The target is a DUF2799 domain-containing protein from Dickeya, possibly a single domain of it.

Target sequence: MTKVMVLTALILSLTGCQTAPDITCNNDGNRFWYEAGYNDATSGAIVKDNETLSEWSGRPEIDRHAYLAGYRAGQMELCHTDTLANWGSSGKPFPSGCDSVQDTEKLRKIWQSAIDQTHISAKS

Starting binder sequence: QELSEELQDFKFYAQQHVANLPDDVDDEAIRQLLYRIAREYPGFDEMREEFEEIIREIIRRFRERRAQ

Structure prediction before any mutation:
Amino acid sequence: MTKVMVLTALILSLTGCQTAPDITCNNDGNRFWYEAGYNDATSGAIVKDNETLSEWSGRPEIDRHAYLAGYRAGQMELCHTDTLANWGSSGKPFPSGCDSVQDTEKLRKIWQSAIDQTHISAKS
Amino acid sequence: QELSEELQDFKFYAQQHVANLPDDVDDEAIRQLLYRIAREYPGFDEMREEFEEIIREIIRRFRERRAQ
Repeated sequence: MTKVMVLTALILSLTGCQTAPDITCNNDGNRFWYEAGYNDATSGAIVKDNETLSEWSGRPEIDRHAYLAGYRAGQMELCHTDTLANWGSSGKPFPSGCDSVQDTEKLRKIWQSAIDQTHISAKS
Repeated sequence: QELSEELQDFKFYAQQHVANLPDDVDDEAIRQLLYRIAREYPGFDEMREEFEEIIREIIRRFRERRAQ
């Protein structure tokens, strides 16, 4: 049984953000990046690259994983028929985060119909 | 943990950007953009072929969506 495989034992220490992303995933820095991603997605903004995140935050190091986890969570919250109908009724452009979801064609039709209604209403 | 986490993060990030591109952007422009992003990841040199495969798949999906 003389198996001295030390390298197999060290890879088990990364358990953490397996469930829904929340503040228990990491330290305060993790929450900061998560919220940044969530706010970008729910405001309809395009995902930021590392350079933009660095300039925006003033921080030298980026937690891209936490940022993307937040972005994905906001995307899952925003990209629904009810939400996009309201979005379109407000006259807002189709959210950038909803272009990449599986149902994007269906959602765009819902949003477009709501936009068209604002076109009729704006006539007054 | 695994190198696949970095590949998964890259794939998700790249999909968001490409989904927002105009329909008339050519494949070479997309390739150059995604390569620039991919080179920022630690371990890129060691996983270059994996990143390139993801880039090819994303471009293929983009063309497929536009053809609909």

Every structure and outcome described here is computed, and none has been measured.

## Mutant 1

Y41F improves the modelled interface and becomes the working design. Binder position 41 lies in a loop, and its ring rests against target R64 both before and after the edit. The tyrosine hydroxyl therefore seems dispensable, with a plain aromatic ring enough to cover the arginine side chain.

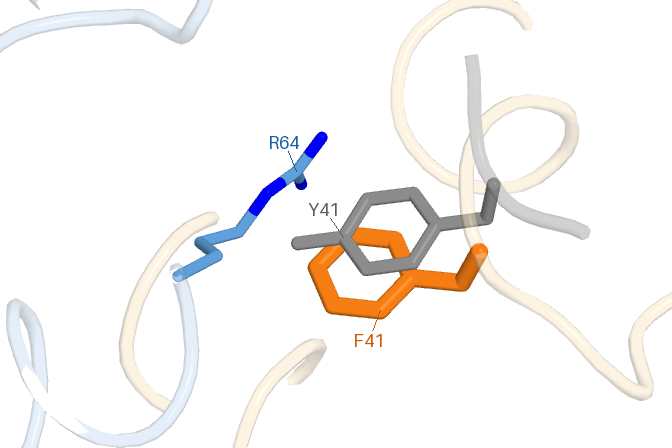
Y41F beside target R64, with the old side chain gray, the new one orange and target residues blue. These views use one predicted model apiece and draw its polar contacts as dashes; the text goes by what most predictions agree on, which may be fewer bonds.

## Mutant 2

E5Q+N20Y+F41Y gives a large predicted loss and is discarded. In binder helix 1, Q5 keeps the hydrogen bond to target H65, and the bulkier Y20 touches target S96 as well as I46. The restored Y41 hydrogen-bonds to target R64, while binder H17 loses contact with target V47. Added contacts evidently do not guarantee a gain, though no single edit can be blamed.

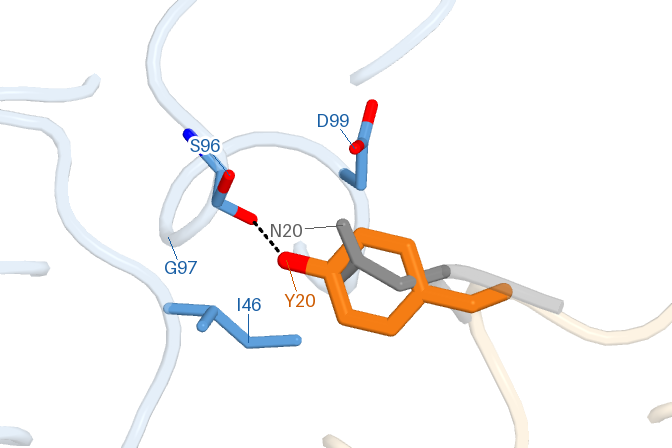
N20Y with target I46, S96, G97 and D99.

## Mutant 3

S4E+F12Y+D45E is favored by the calculation and is carried forward. Y12, in binder helix 1, still lies against target L68, Y71 and R72, and adds hydrogen bonds to Q75 and the R72 backbone. Binder positions 4 and 45 have no lasting target contact, and binder E40 now sits near the like-charged target D49. The new bonds may help, but their effect is not isolated.

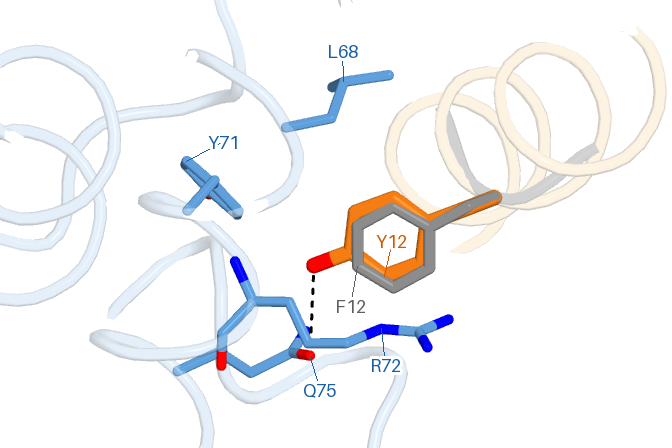
F12Y with target L68, Y71, R72 and Q75, the old binder superimposed on the new pose.

## Mutant 4

E2S+Y12F+V25I yields a predicted gain and replaces the working design. F12 gives up both hydrogen bonds and packs against target L68, Y71, R72 and Q75, while binder Q16 gains contact with Y71. Binder loop positions 2 and 25 stay clear of the target. Since both directions of the swap at 12 accompany gains, the ring probably matters more than the hydroxyl.

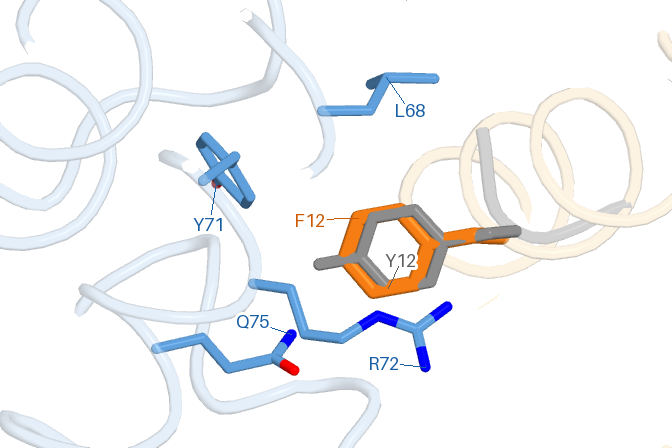
Y12F with target L68, Y71, R72 and Q75.

## Mutant 5

L3P leaves the modelled interface essentially unchanged and is not adopted. Neither residue makes a stable target contact. Position 3 is at the start of binder helix 1, where proline is generally easier to accommodate than in mid-helix.

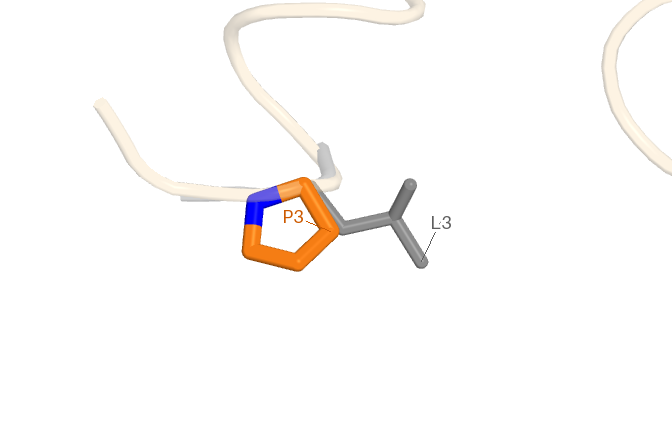
L3P, with no target residue near enough to show.

## Mutant 6

With Q1T+D9H the modelled interface deteriorates sharply, and the working design stands. D9, in binder helix 1, had hydrogen-bonded to target H65 and packed against H65 and L68, whereas the terminal Q1 only grazed H65. The mutant cannot be placed reliably, so its contacts are unknown. Replacing a small carboxylate with a larger ring plausibly disrupts the pairing with H65, although Q1T may contribute.

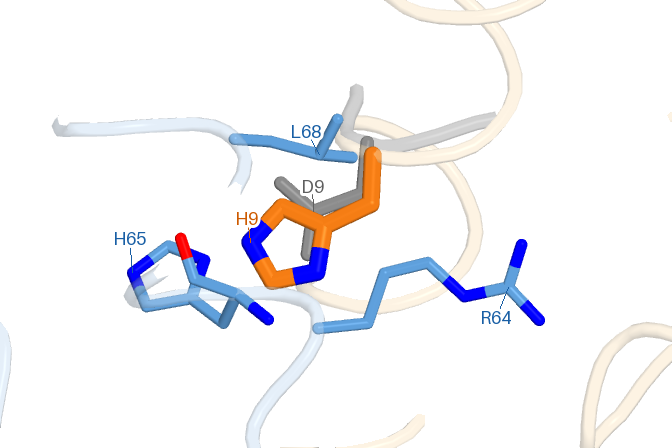
D9H with target R64, H65 and L68, the mutant superimposed on the earlier pose.

## Mutant 7

F41Y+R61E is a much poorer predicted binder and is dropped. Y41 still rests on target R64, and position 61 in binder helix 3 stays off the interface. Binder Q16 loses contact with target Y71, and binder E40 no longer sits near target D49. The result agrees with the preference for phenylalanine in mutant 1, but the charge reversal at 61 could also be responsible.

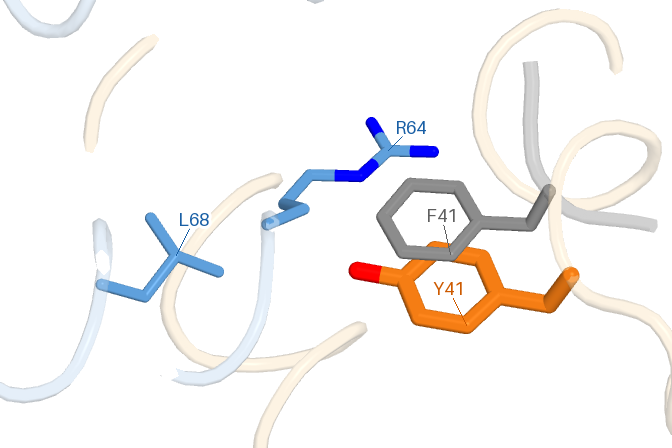
F41Y with target R64 and L68.

## Mutant 8

F12L+Y13H+A19S+F41L is strongly disfavored by the calculation and is rejected. No dependable pose emerges. All four binder residues had touched the target: F12 at L68, Y71, R72 and Q75; Y13 at V47, D49 and L68; A19 at D99 and S100; and F41 at R64. Shrinking three aromatic side chains probably removes much of the packing surface, but the individual costs are unknown.

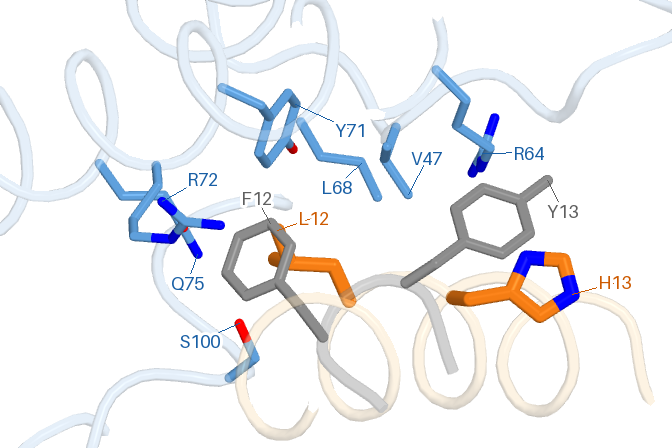
Y13H and F12L with target V47, R64, L68, Y71, R72, Q75 and S100.

## Mutant 9

For H17Q+I37A the predicted effect is positive, and both edits are kept. In binder helix 1, H17 had packed against target I46 and V47. Q17 retains the V47 contact and hydrogen-bonds to its backbone, a natural role for a flexible amide beside a target loop. A37, in binder helix 2, brushes target R64, whereas I37 had no lasting contact. Either edit could account for the gain.

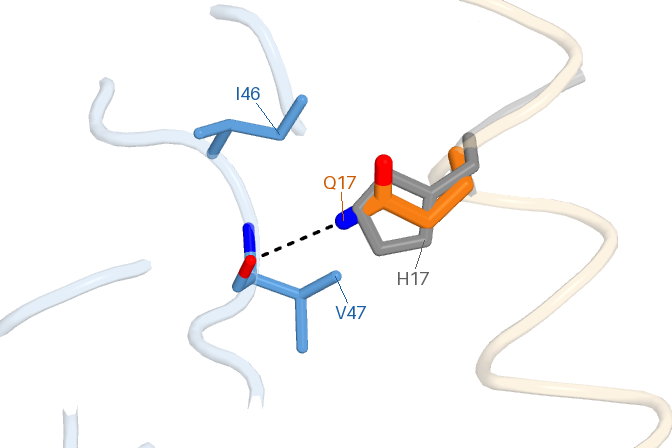
H17Q with target I46 and V47.

## Mutant 10

Q16F+N20F produces a large predicted loss and is not retained. In binder helix 1, Q16 had hydrogen-bonded to target Q75 and S100 and rested on V47. Binder N20 had hydrogen-bonded to target S96, including its backbone, and touched I46 and D99. Phenylalanine side chains cannot form these bonds and need more room, which may explain why no reliable pose is found.

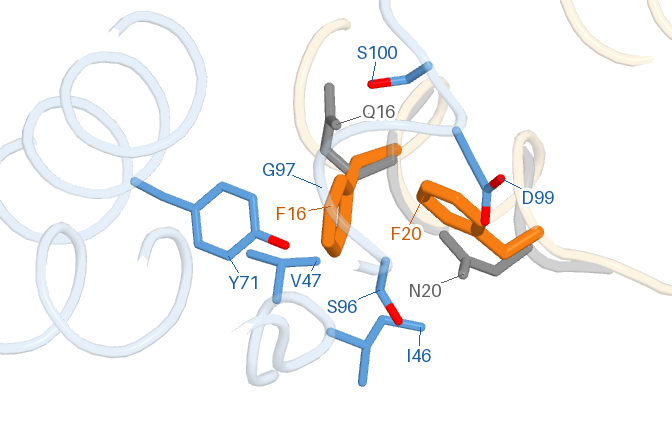
Q16F and N20F with target I46, V47, Y71, S96, G97, D99 and S100, the mutant superimposed on the earlier pose.

## Mutant 11

The calculation strongly disfavors D9L+Q16K+A37V, so the working design is unchanged. The mutant has no trustworthy placement. Binder L9 cannot reproduce the hydrogen bond to target H65, and K16 puts a longer, charged side chain where an amide linked target Q75 and S100. Binder A37 had only skimmed target R64. The two lost polar residues are the likelier causes, though neither is changed alone.

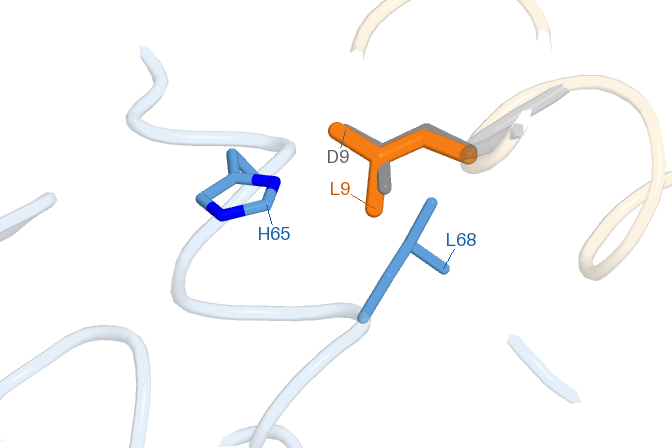
D9L with target H65 and L68, the mutant superimposed on the earlier pose.

## Mutant 12

Y35R makes the modelled interface deteriorate markedly and is set aside. Position 35, in binder helix 2, has no persistent target contact with either side chain. Binder R36 gains a salt bridge to target D49, while binder Q17 loses its packing on target V47. These shifts hardly explain so large a loss, and the tyrosine may instead support the binder's own fold.

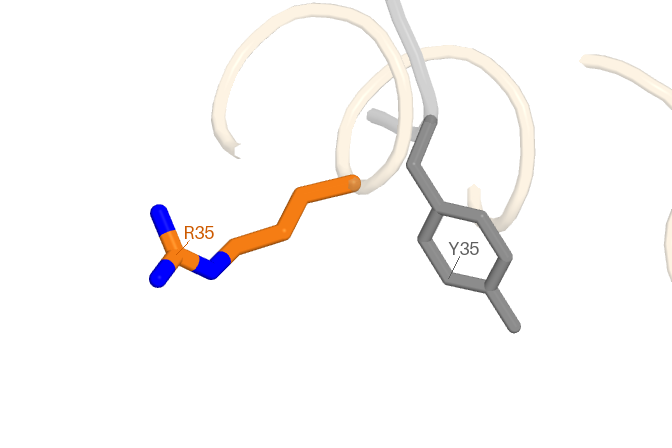
Y35R, with no target residue within drawing range.

## Mutant 13

Q8D+Q15G+F51Y is a poorer predicted binder and is not carried forward. In binder helix 1, D8 makes a marginal new contact with target R72, and position 15 grazes target S100 as either residue. Position 51 in binder helix 3 remains off the interface. Binder Q17 loses its hydrogen bond to the target V47 backbone, but the contacts do not identify a responsible edit.

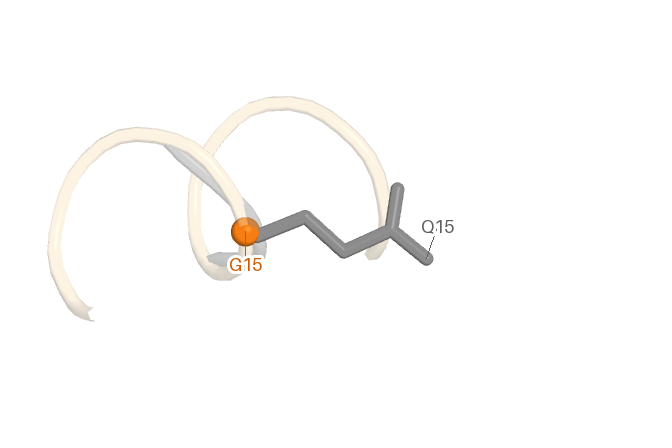
Q15G, with no target residue close enough to appear.

## Mutant 14

L3P+Q15G+L33I+F62H is a better predicted binder and becomes the working design. Binder G15 only skims target S100, and positions 3, 33 and 62, one in each binder helix, have no lasting target contact. The differences arise elsewhere: binder N20 gains a hydrogen bond to target D99, and binder E40 gains a backbone hydrogen bond with target N50. Meanwhile Q17 leaves target V47 and N20 leaves target I46. A small repositioning may underlie the gain, which cannot be assigned to one edit.

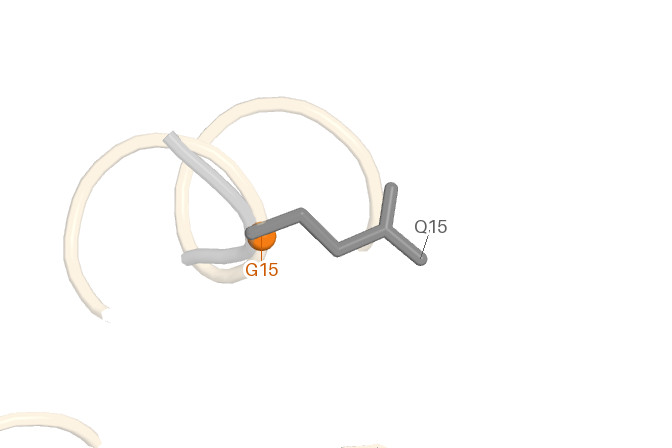
Q15G, shown without target residues because none is close enough.

## Mutant 15

For F10Y+Q16V+Q17R+F41L the predicted effect is negative, and the edits are dropped. Binder V16 packs against target V47, Y71 and S100 but cannot make the glutamine's hydrogen bonds. Binder L41 only brushes target N50 and R64, where F41 had packed against R64. R17 grazes target I46 and V47, and binder position 10 stays off the interface. Binder N20 regains target I46, while E40 loses its bond to target N50. The changes at 16 and 41 are plausible causes.

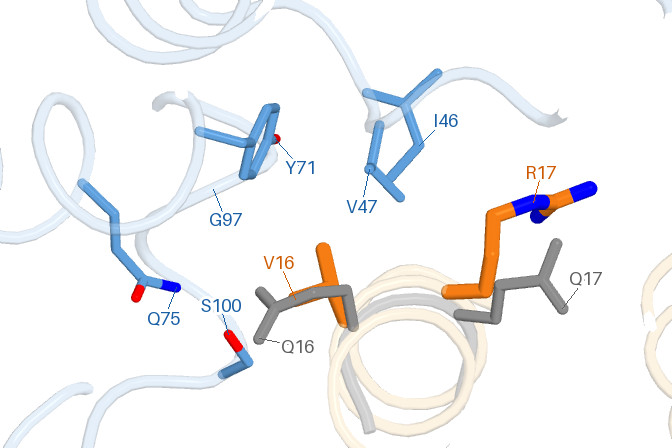
Q16V and Q17R with target I46, V47, Y71, Q75, G97 and S100.

## Mutant 16

A19I brings a large predicted loss and is rejected. A19, in binder helix 1, had fitted against target D99 and S100, and the mutant yields no credible pose. Because this edit stands alone, it implicates position 19 directly: a branched side chain is probably too large where the helix approaches the target so closely.

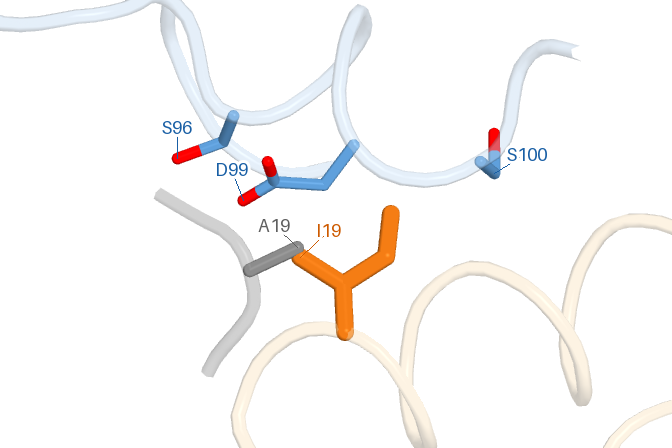
A19I with target S96, D99 and S100.

## What the predictions favor

The best design is mutant 14, a far better predicted binder than the starting sequence, with a confidently modelled interface. It carries E2S+L3P+S4E+Q15G+H17Q+L33I+I37A+Y41F+D45E+F62H.

Final binder sequence: QSPEEELQDFKFYAGQQVANLPDDIDDEAIRQILYRAAREFPGFEEMREEFEEIIREIIRRHRERRAQ

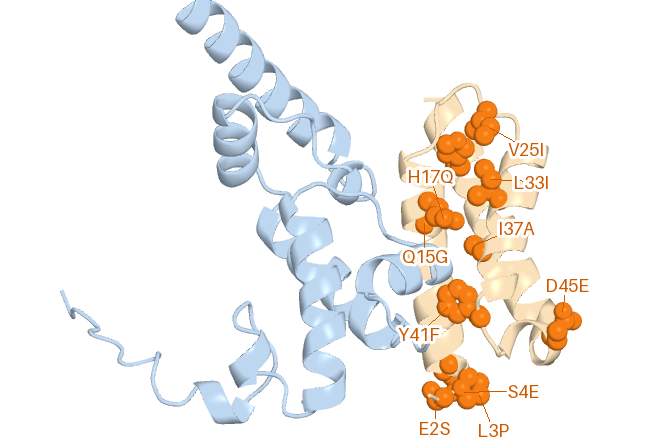
The final complex, with the target pale blue, the binder pale orange and side chains that differ from the start as orange spheres.

Binder helix 1 carries most of the interface. The predictions favor an aromatic ring at 12, either phenylalanine or tyrosine, against target L68, Y71, R72 and Q75, alongside Y13 against target V47, D49, R64 and L68. Polar binder residues flank these rings: D9 hydrogen-bonds to target H65, Q16 to Q75 and S100, and N20 to D99 and the S96 backbone. Position 19 appears to need a small side chain such as alanine. Outside this helix, phenylalanine at 41 is favored against target R64, which also forms a salt bridge with binder E40.

The calculations argue against bulky or nonpolar replacements at 9, 16 and 20, and against shrinking the rings at 12, 13 and 41, although this evidence comes from combined edits. A19I and Y35R are each disfavored on their own, and the latter shows that a binder residue away from the interface can still matter greatly to predicted binding.